# Substitutions in an antibody Fv against archaeal TATA-box-binding protein

Target, archaeal TATA-box-binding protein (residues unprefixed): MVKMIRVNVSITNVSAERFWDARKPIPPIKINTNLNLVAVEKKKEDFLEVPFVLTVNYNPSIAQISMKGRAFVTGNKDEVGKIHKDYKEKKPPPPVIVQSISNVVFVESVLISRTLNIPPPIPLPTIPAKKPSEERPSKLDYTA

Starting Fv (H: for heavy, L: for light, each chain numbered sequentially): VH: EVTLKESGPALVKPTQTLTLTCTFSGFSLSDLRMGVGWIRQPPGKALEWLANIYLLGLKVYNPSLKNRLTISKDTSKNQVVLTMTNMDPVDTATYYCARSLGVKGIVWGQGTMVTVSS VL: DIQMTQSPSSLSASVGDRVTITCLASEDVSDYLAWYQQKPGKAPKLLIYAASNLQSGVPSRFSGSGSGTDYTLTISSLQPEDFATYYCQQQFLNPLTFGGGTKVEIK

Folding the sequences together gives this model.
Amino acid sequence: MVKMIRVNVSITNVSAERFWDARKPIPPIKINTNLNLVAVEKKKEDFLEVPFVLTVNYNPSIAQISMKGRAFVTGNKDEVGKIHKDYKEKKPPPPVIVQSISNVVFVESVLISRTLNIPPPIPLPTIPAKKPSEERPSKLDYTA
Amino acid sequence: EVTLKESGPALVKPTQTLTLTCTFSGFSLSDLRMGVGWIRQPPGKALEWLANIYLLGLKVYNPSLKNRLTISKDTSKNQVVLTMTNMDPVDTATYYCARSLGVKGIVWGQGTMVTVSS
Amino acid sequence: DIQMTQSPSSLSASVGDRVTITCLASEDVSDYLAWYQQKPGKAPKLLIYAASNLQSGVPSRFSGSGSGTDYTLTISSLQPEDFATYYCQQQFLNPLTFGGGTKVEIK
Repeated sequence: MVKMIRVNVSITNVSAERFWDARKPIPPIKINTNLNLVAVEKKKEDFLEVPFVLTVNYNPSIAQISMKGRAFVTGNKDEVGKIHKDYKEKKPPPPVIVQSISNVVFVESVLISRTLNIPPPIPLPTIPAKKPSEERPSKLDYTA
Repeated sequence: EVTLKESGPALVKPTQTLTLTCTFSGFSLSDLRMGVGWIRQPPGKALEWLANIYLLGLKVYNPSLKNRLTISKDTSKNQVVLTMTNMDPVDTATYYCARSLGVKGIVWGQGTMVTVSS
Repeated sequence: DIQMTQSPSSLSASVGDRVTITCLASEDVSDYLAWYQQKPGKAPKLLIYAASNLQSGVPSRFSGSGSGTDYTLTISSLQPEDFATYYCQQQFLNPLTFGGGTKVEIK
């Protein structure tokens, strides 16, 4: 079915750093992810913006990813008004907005982790066919 | 196909904190993108959505219960955990773990009955 | 919150009958509507998603229709195994909300 609202997600800031010596084996890592929607901002009668922040910590002091962006939401005036009113009443944003942000942030965070040659921020079912220099920690612990 | 199984106490006293655990078995890439959460059904009453946790830790709560609920996940154990504080007899219900498939609706666990009484 | 009103609350029908269950949303839910079947002592099972799409493994006698605020689940030829309670659910706005259910009894 065609959805009435449109959601475009844009990453506006990325900060990522690997602290652990690339030449040493990666120790056991605890990976903690935290994705938050900061606000729902009505910019026009048919337009909302939803800023968000992701933080991924690779403990102890292995790496960090920080990502900020905005979801741009277009709909008719009644839809936009209702979504904004719901936000002011402390209701969560619509599932389609939440899912759209999560999908984009997931993809970008995996790409960043591969760039830093660190484990993906969530377990993946498939390992790339050719990754001979991939560093593997002895143990991964994922929390959120 | 991912399956879901709830675990936790069958009996809780008023004012206590309920902790429920949902354990996944199986794996699907679509499940990495979808929300996992909790829905309850008091005996003979309407279903009520409680909370979802999404990829990378995004959390959404039913606003009527937000101050009492905490949802978290431990992906390495394939678990989602719900904590609900200050339980009251009106919270007696079957609690379901549920996988939200976005537009494709919800796939439910078997449910666990929680009774709140002195 | 979007309130979901199902009708009827219960019905009795014979094997082979066509059964129609209606779900009315207090606001437009834009086809973000699912139908579930729940048998006694069991968890709900997804039948229809996005108003009209049949879930894999569900018999073709089940169908969904409607738009906006008015949605319908149809069982074209009722079978003995269709004895259950049926629920609609909107997925457009949080909090996600459910209809009160329709109990279908077979004579």

None of these binders has been made or tested, so every structure and outcome is a prediction.

## The heavy loops and the light-chain rim

Problem 1. H:Y54 in CDR-H2 rests on the target's V98, while L:Y32 in CDR-L1 grazes K3 and V96. Would H:Y54W with L:Y32D be a step backward?

Solution. Yes, predicted binding worsens sharply, and no reliable complex emerges. Tryptophan may crowd the target helix, or aspartate may be costly to strip of water; this trial cannot separate the two.

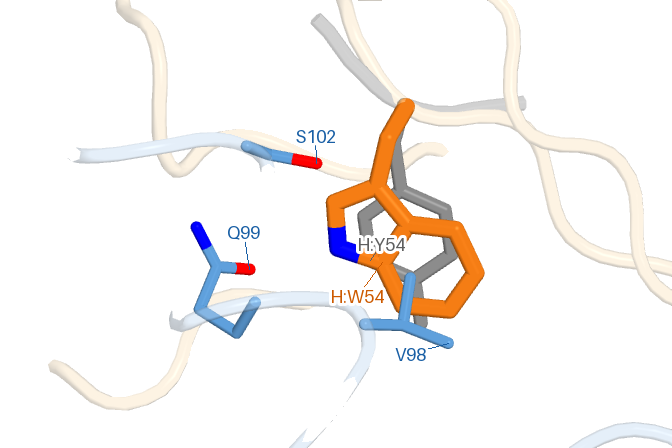
H:Y54W overlaid on the parent pose, with the old side chain gray, the new one orange, and target residues V98, Q99 and S102 blue. Only one of the repeated predictions is pictured each time, with dashes for its possible hydrogen bonds; the discussion ignores those that don't recur across predictions.

Problem 2. H:R33 in CDR-H1 lies against N103, and its backbone hydrogen-bonds to Q99. H:G57 in CDR-H2 brushes T33, L35 and A144. Is H:R33F with H:G57D predicted to strengthen or weaken binding?

Solution. Predicted to weaken it greatly, leaving the binder's placement uncertain. Phenylalanine may suit these polar neighbors poorly, or the loop may need glycine's small size and flexibility.

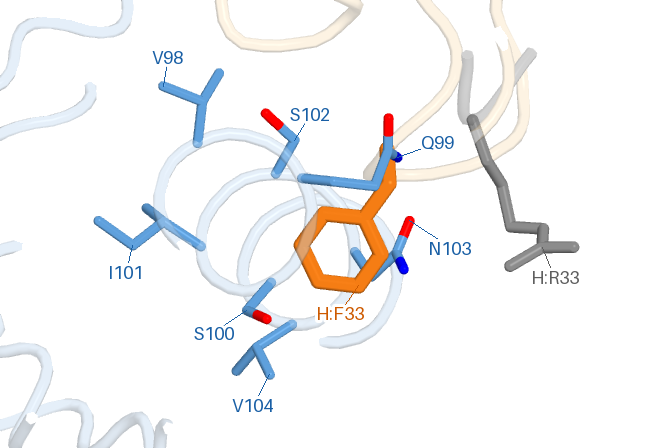
H:R33F overlaid on the parent pose, beside target residues V98 through V104.

Problem 3. L:D31 in CDR-L1 makes only glancing contact with M1. Would L:D31Y be a gain or a loss for binding?

Solution. A large predicted loss, with no dependable pose. The aspartate's faint contact does not explain an effect this size.

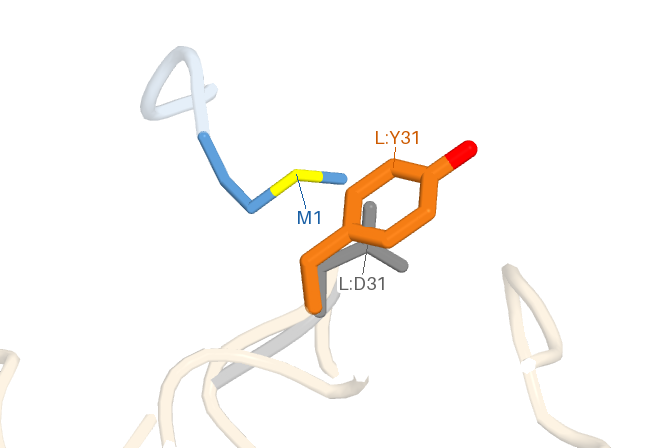
L:D31Y overlaid on the parent pose, near the target's M1.

## The target's prolines and K82

Problem 4. H:F27 in CDR-H1 sits on P125. L:N94 in CDR-L3 touches P92 and P95 and hydrogen-bonds to the P93 backbone. Would the variant with H:F27L and L:N94F bind better or worse than the parent sequence?

Solution. Far better, by prediction, and both substitutions join the parent sequence. L:F94 gives up the hydrogen bond but covers P92, P94 and P95. H:L27 only skims P125, and framework residue H:P63 leaves K91 and P92. Aromatic rings stack well on prolines, a plausible reason for the gain, though neither substitution is tested alone.

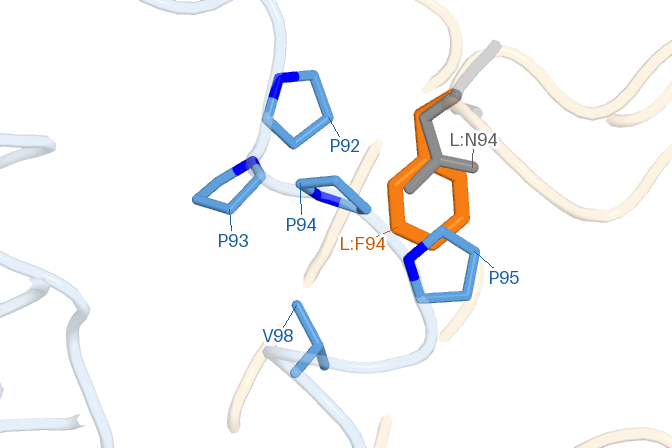
L:N94F beside the target's P92 through P95 and V98.

Problem 5. L:E27 in CDR-L1 lies against K82 and forms a salt bridge with it. Weaker or stronger: the binder with L:E27D?

Solution. Neither; predicted binding is about the same, and the parent sequence keeps glutamate. Aspartate preserves both contact and bridge, suggesting that either acid can reach the lysine.

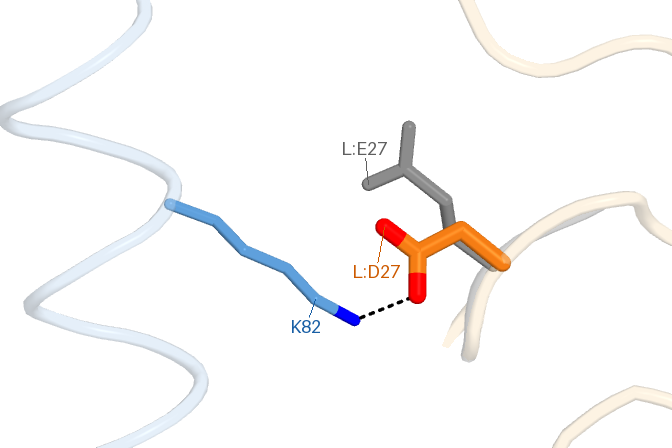
L:E27D beside the target's K82.

## The strand–helix pocket and the light loops

Problem 6. H:L56 in CDR-H2 nestles among T33, L54, V105, F106, P121 and I122, its backbone hydrogen-bonding to T33, N34 and L35. H:G102 in CDR-H3 has no lasting contact. Is H:L56N with H:G102T tolerated without loss of affinity?

Solution. No, predicted affinity falls steeply. H:N56 touches just L35 and S102 and keeps the backbone bond to L35, while H:T102 meets V96. Nearby, H:L58 loses L35 and L37. Asparagine's amide may fit this largely nonpolar pocket badly, although H:G102T could share the blame.

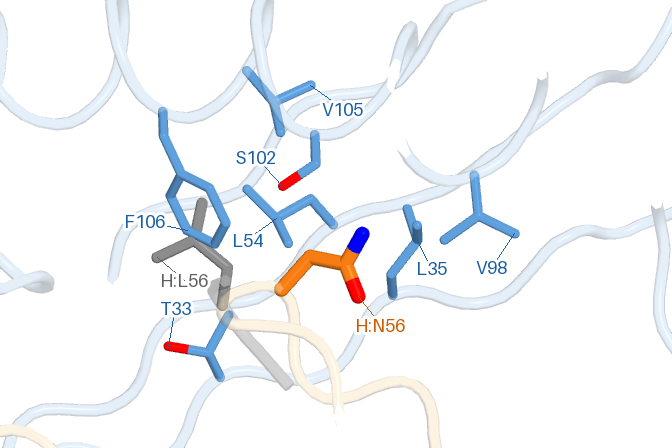
H:L56N among target residues including T33, L35, L54, S102 and F106.

Problem 7. In the current parent sequence, L:Y32 leans on M4, near the target's N-terminus. Would L:Y32L be a step backward?

Solution. No, a predicted step forward, and the parent sequence adopts it. Leucine holds no persistent target contact here, while H:P63 regains K91. These contacts offer little explanation, but the aromatic ring appears dispensable.

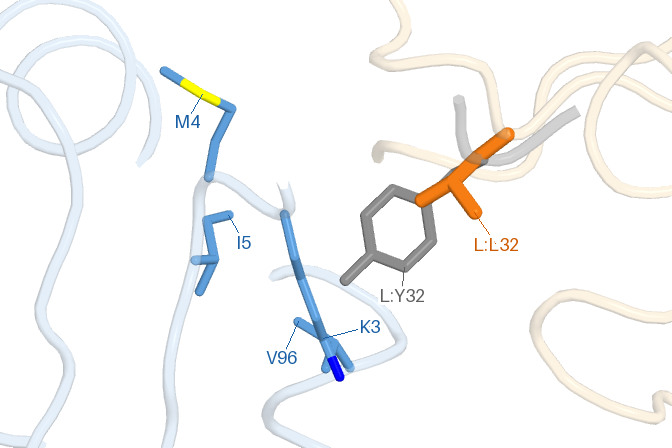
L:Y32L near the target's K3, M4, I5 and V96.

Problem 8. L:D31 now has no consistent target contact, and L:F94 covers P92, P94 and P95. Is L:D31L with L:F94N predicted to strengthen or weaken binding?

Solution. Predicted to weaken it severely, with no trustworthy pose. Taking the ring off the prolines probably costs something, yet the starting design docks with asparagine there. Both variants lacking L:D31 fail to settle, hinting that this aspartate matters indirectly.

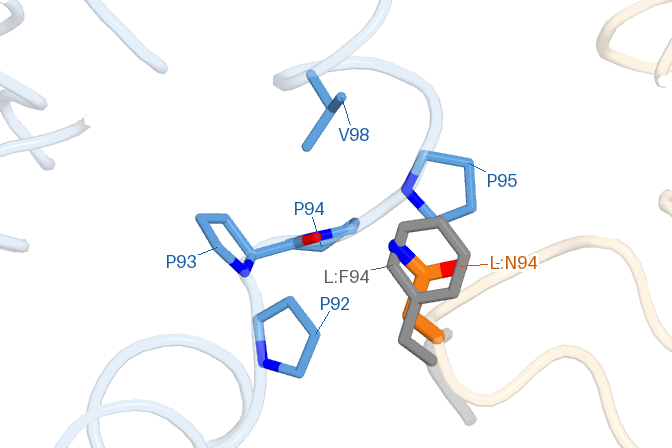
L:F94N overlaid on the parent pose, beside the target's P92 through P95 and V98.

Problem 9. In CDR-H2, H:I53 makes no sustained target contact. H:L56 fills its pocket among T33, L54, V105, F106 and P121, with backbone bonds to T33 and L35. Would H:I53L with H:L56T be a gain or a loss?

Solution. A predicted gain, and both enter the parent sequence. H:T56 pairs its backbone with those of N34 and L35, touches L35, L54, S102 and F106, and hydrogen-bonds to S102. H:L53 still has no stable contact.

The binder also shifts. H:L32 gains F106, H:L55 gains I122, and the L:D28 backbone bonds to K82, while H:T75 leaves P123 and both H:P63 and L:D1 release K91. Threonine offers a hydroxyl for S102 and, unlike asparagine, a methyl group for the nonpolar wall. That may explain the gain, though H:I53L could help by reshaping the loop.

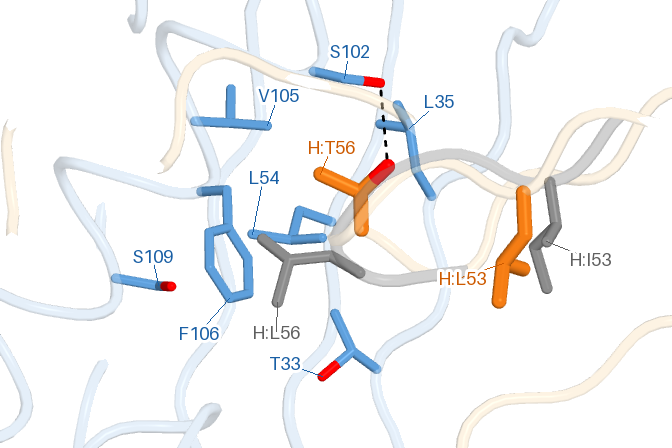
H:L56T and H:I53L with target residues including T33, L35, L54, S102 and F106.

## CDR-H3 and the face of the target helix

Problem 10. H:V103 in CDR-H3 touches M4. Would the H:V103E variant bind better or worse than the parent sequence?

Solution. Neither; modelled binding is about the same, so valine stays. Glutamate finds no regular partner, suggesting that this M4 contact contributes little and the charge can remain in water.

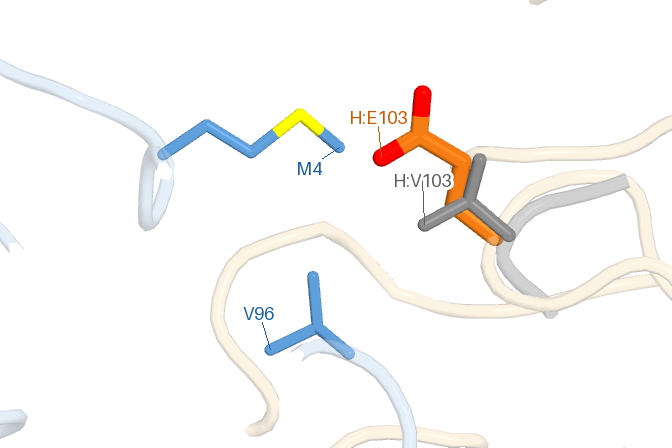
H:V103E near the target's M4 and V96.

Problem 11. H:Y54 now spans V98, Q99 and S102 along the helix. Weaker or stronger: the binder with H:Y54T?

Solution. Much weaker in the prediction. Threonine scarcely reaches V98 and the pose moves, with H:L55 losing I122 and H:L58 losing L35 and L37. The tyrosine ring probably braces the rest of CDR-H2 against the target.

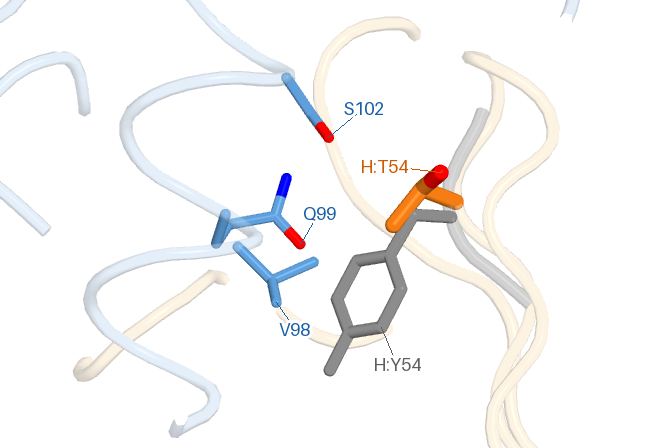
H:Y54T beside the target's V98, Q99 and S102.

Problem 12. H:R33 now lies along N103 and V107 on the same helix. Is H:R33M tolerated without loss of affinity?

Solution. No, computed affinity drops. Methionine keeps both contacts and adds a backbone hydrogen bond to Q99, so contacts do not account for the loss. Arginine's charge or polar tip may matter, which would also fit trial 2.

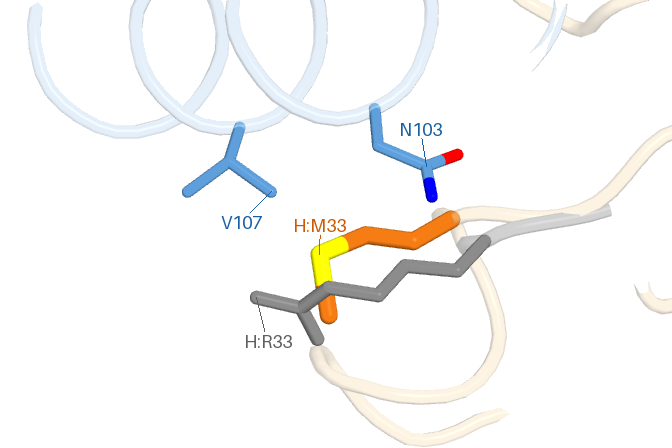
H:R33M beside the target's N103 and V107.

Problem 13. H:Y54 covers V98, Q99 and S102, and its neighbor H:L55 presses against F106 and I122. Would H:Y54M with H:L55D be a step backward?

Solution. Yes, predicted binding worsens greatly, and no convincing complex forms. Removing the ring and placing a charge against a hydrophobic patch are both plausible causes.

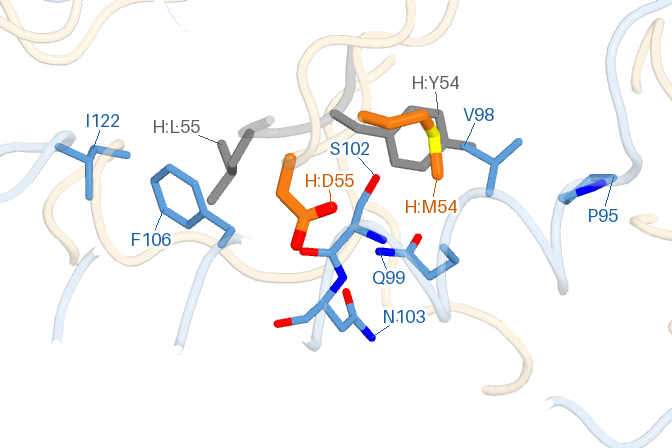
H:Y54M and H:L55D overlaid on the parent pose, near target residues including V98, Q99, S102, F106 and I122.

## Both chains at the proline loop

Problem 14. H:V60 in CDR-H2 rests on P92, and L:L93 in CDR-L3 on P94. Is H:V60K with L:L93E predicted to strengthen or weaken binding?

Solution. Predicted to weaken it by a wide margin. The binder docks differently, with H:K60 grazing N32 and N59 and L:E93 grazing P60. Proline rings offer charged side chains no partner, so either substitution could disfavor the original site.

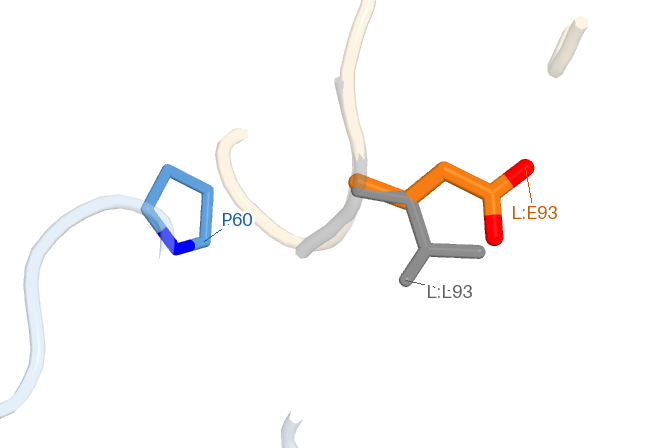
L:L93E near the target's P60, with the parent binder overlaid on the variant's pose.

## What the target wants

The best design is the trial 9 variant, carrying H:F27L, H:I53L, H:L56T, L:Y32L and L:N94F. Its interface is confidently modelled, and it is predicted to bind far better than the start.

Final sequence: VH: EVTLKESGPALVKPTQTLTLTCTFSGLSLSDLRMGVGWIRQPPGKALEWLANLYLTGLKVYNPSLKNRLTISKDTSKNQVVLTMTNMDPVDTATYYCARSLGVKGIVWGQGTMVTVSS VL: DIQMTQSPSSLSASVGDRVTITCLASEDVSDLLAWYQQKPGKAPKLLIYAASNLQSGVPSRFSGSGSGTDYTLTISSLQPEDFATYYCQQQFLFPLTFGGGTKVEIK

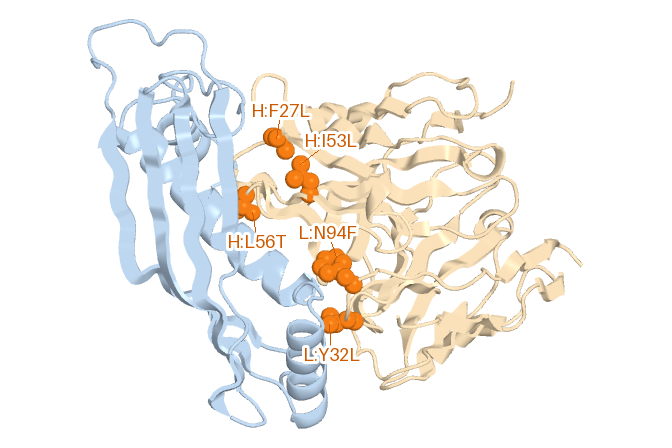
The final complex, with the target pale blue, the binder pale orange, and side chains that differ from the start as orange spheres.

The predictions favor a CDR-H2 that bridges strand and helix. That means tyrosine at H:54 against V98, Q99 and S102, with leucines at H:55 and H:58 on the flanking hydrophobic patches. At H:56, they favor a residue that preserves backbone pairing and nonpolar packing, with threonine doing best alongside H:L53.

Over the prolines from P92 to P95, they favor nonpolar side chains: H:V60, L:L93 and the aromatic L:F94. Elsewhere they prefer arginine at H:33 and leucine at L:32, and accept either acid at L:27 opposite K82.

The changes to avoid, on these predictions, are replacing H:Y54, H:R33 or the seemingly idle L:D31. Asparagine at H:56 and charges at H:55, H:57, H:60, L:32 or L:93 also look unfavorable, though that evidence comes only from paired substitutions.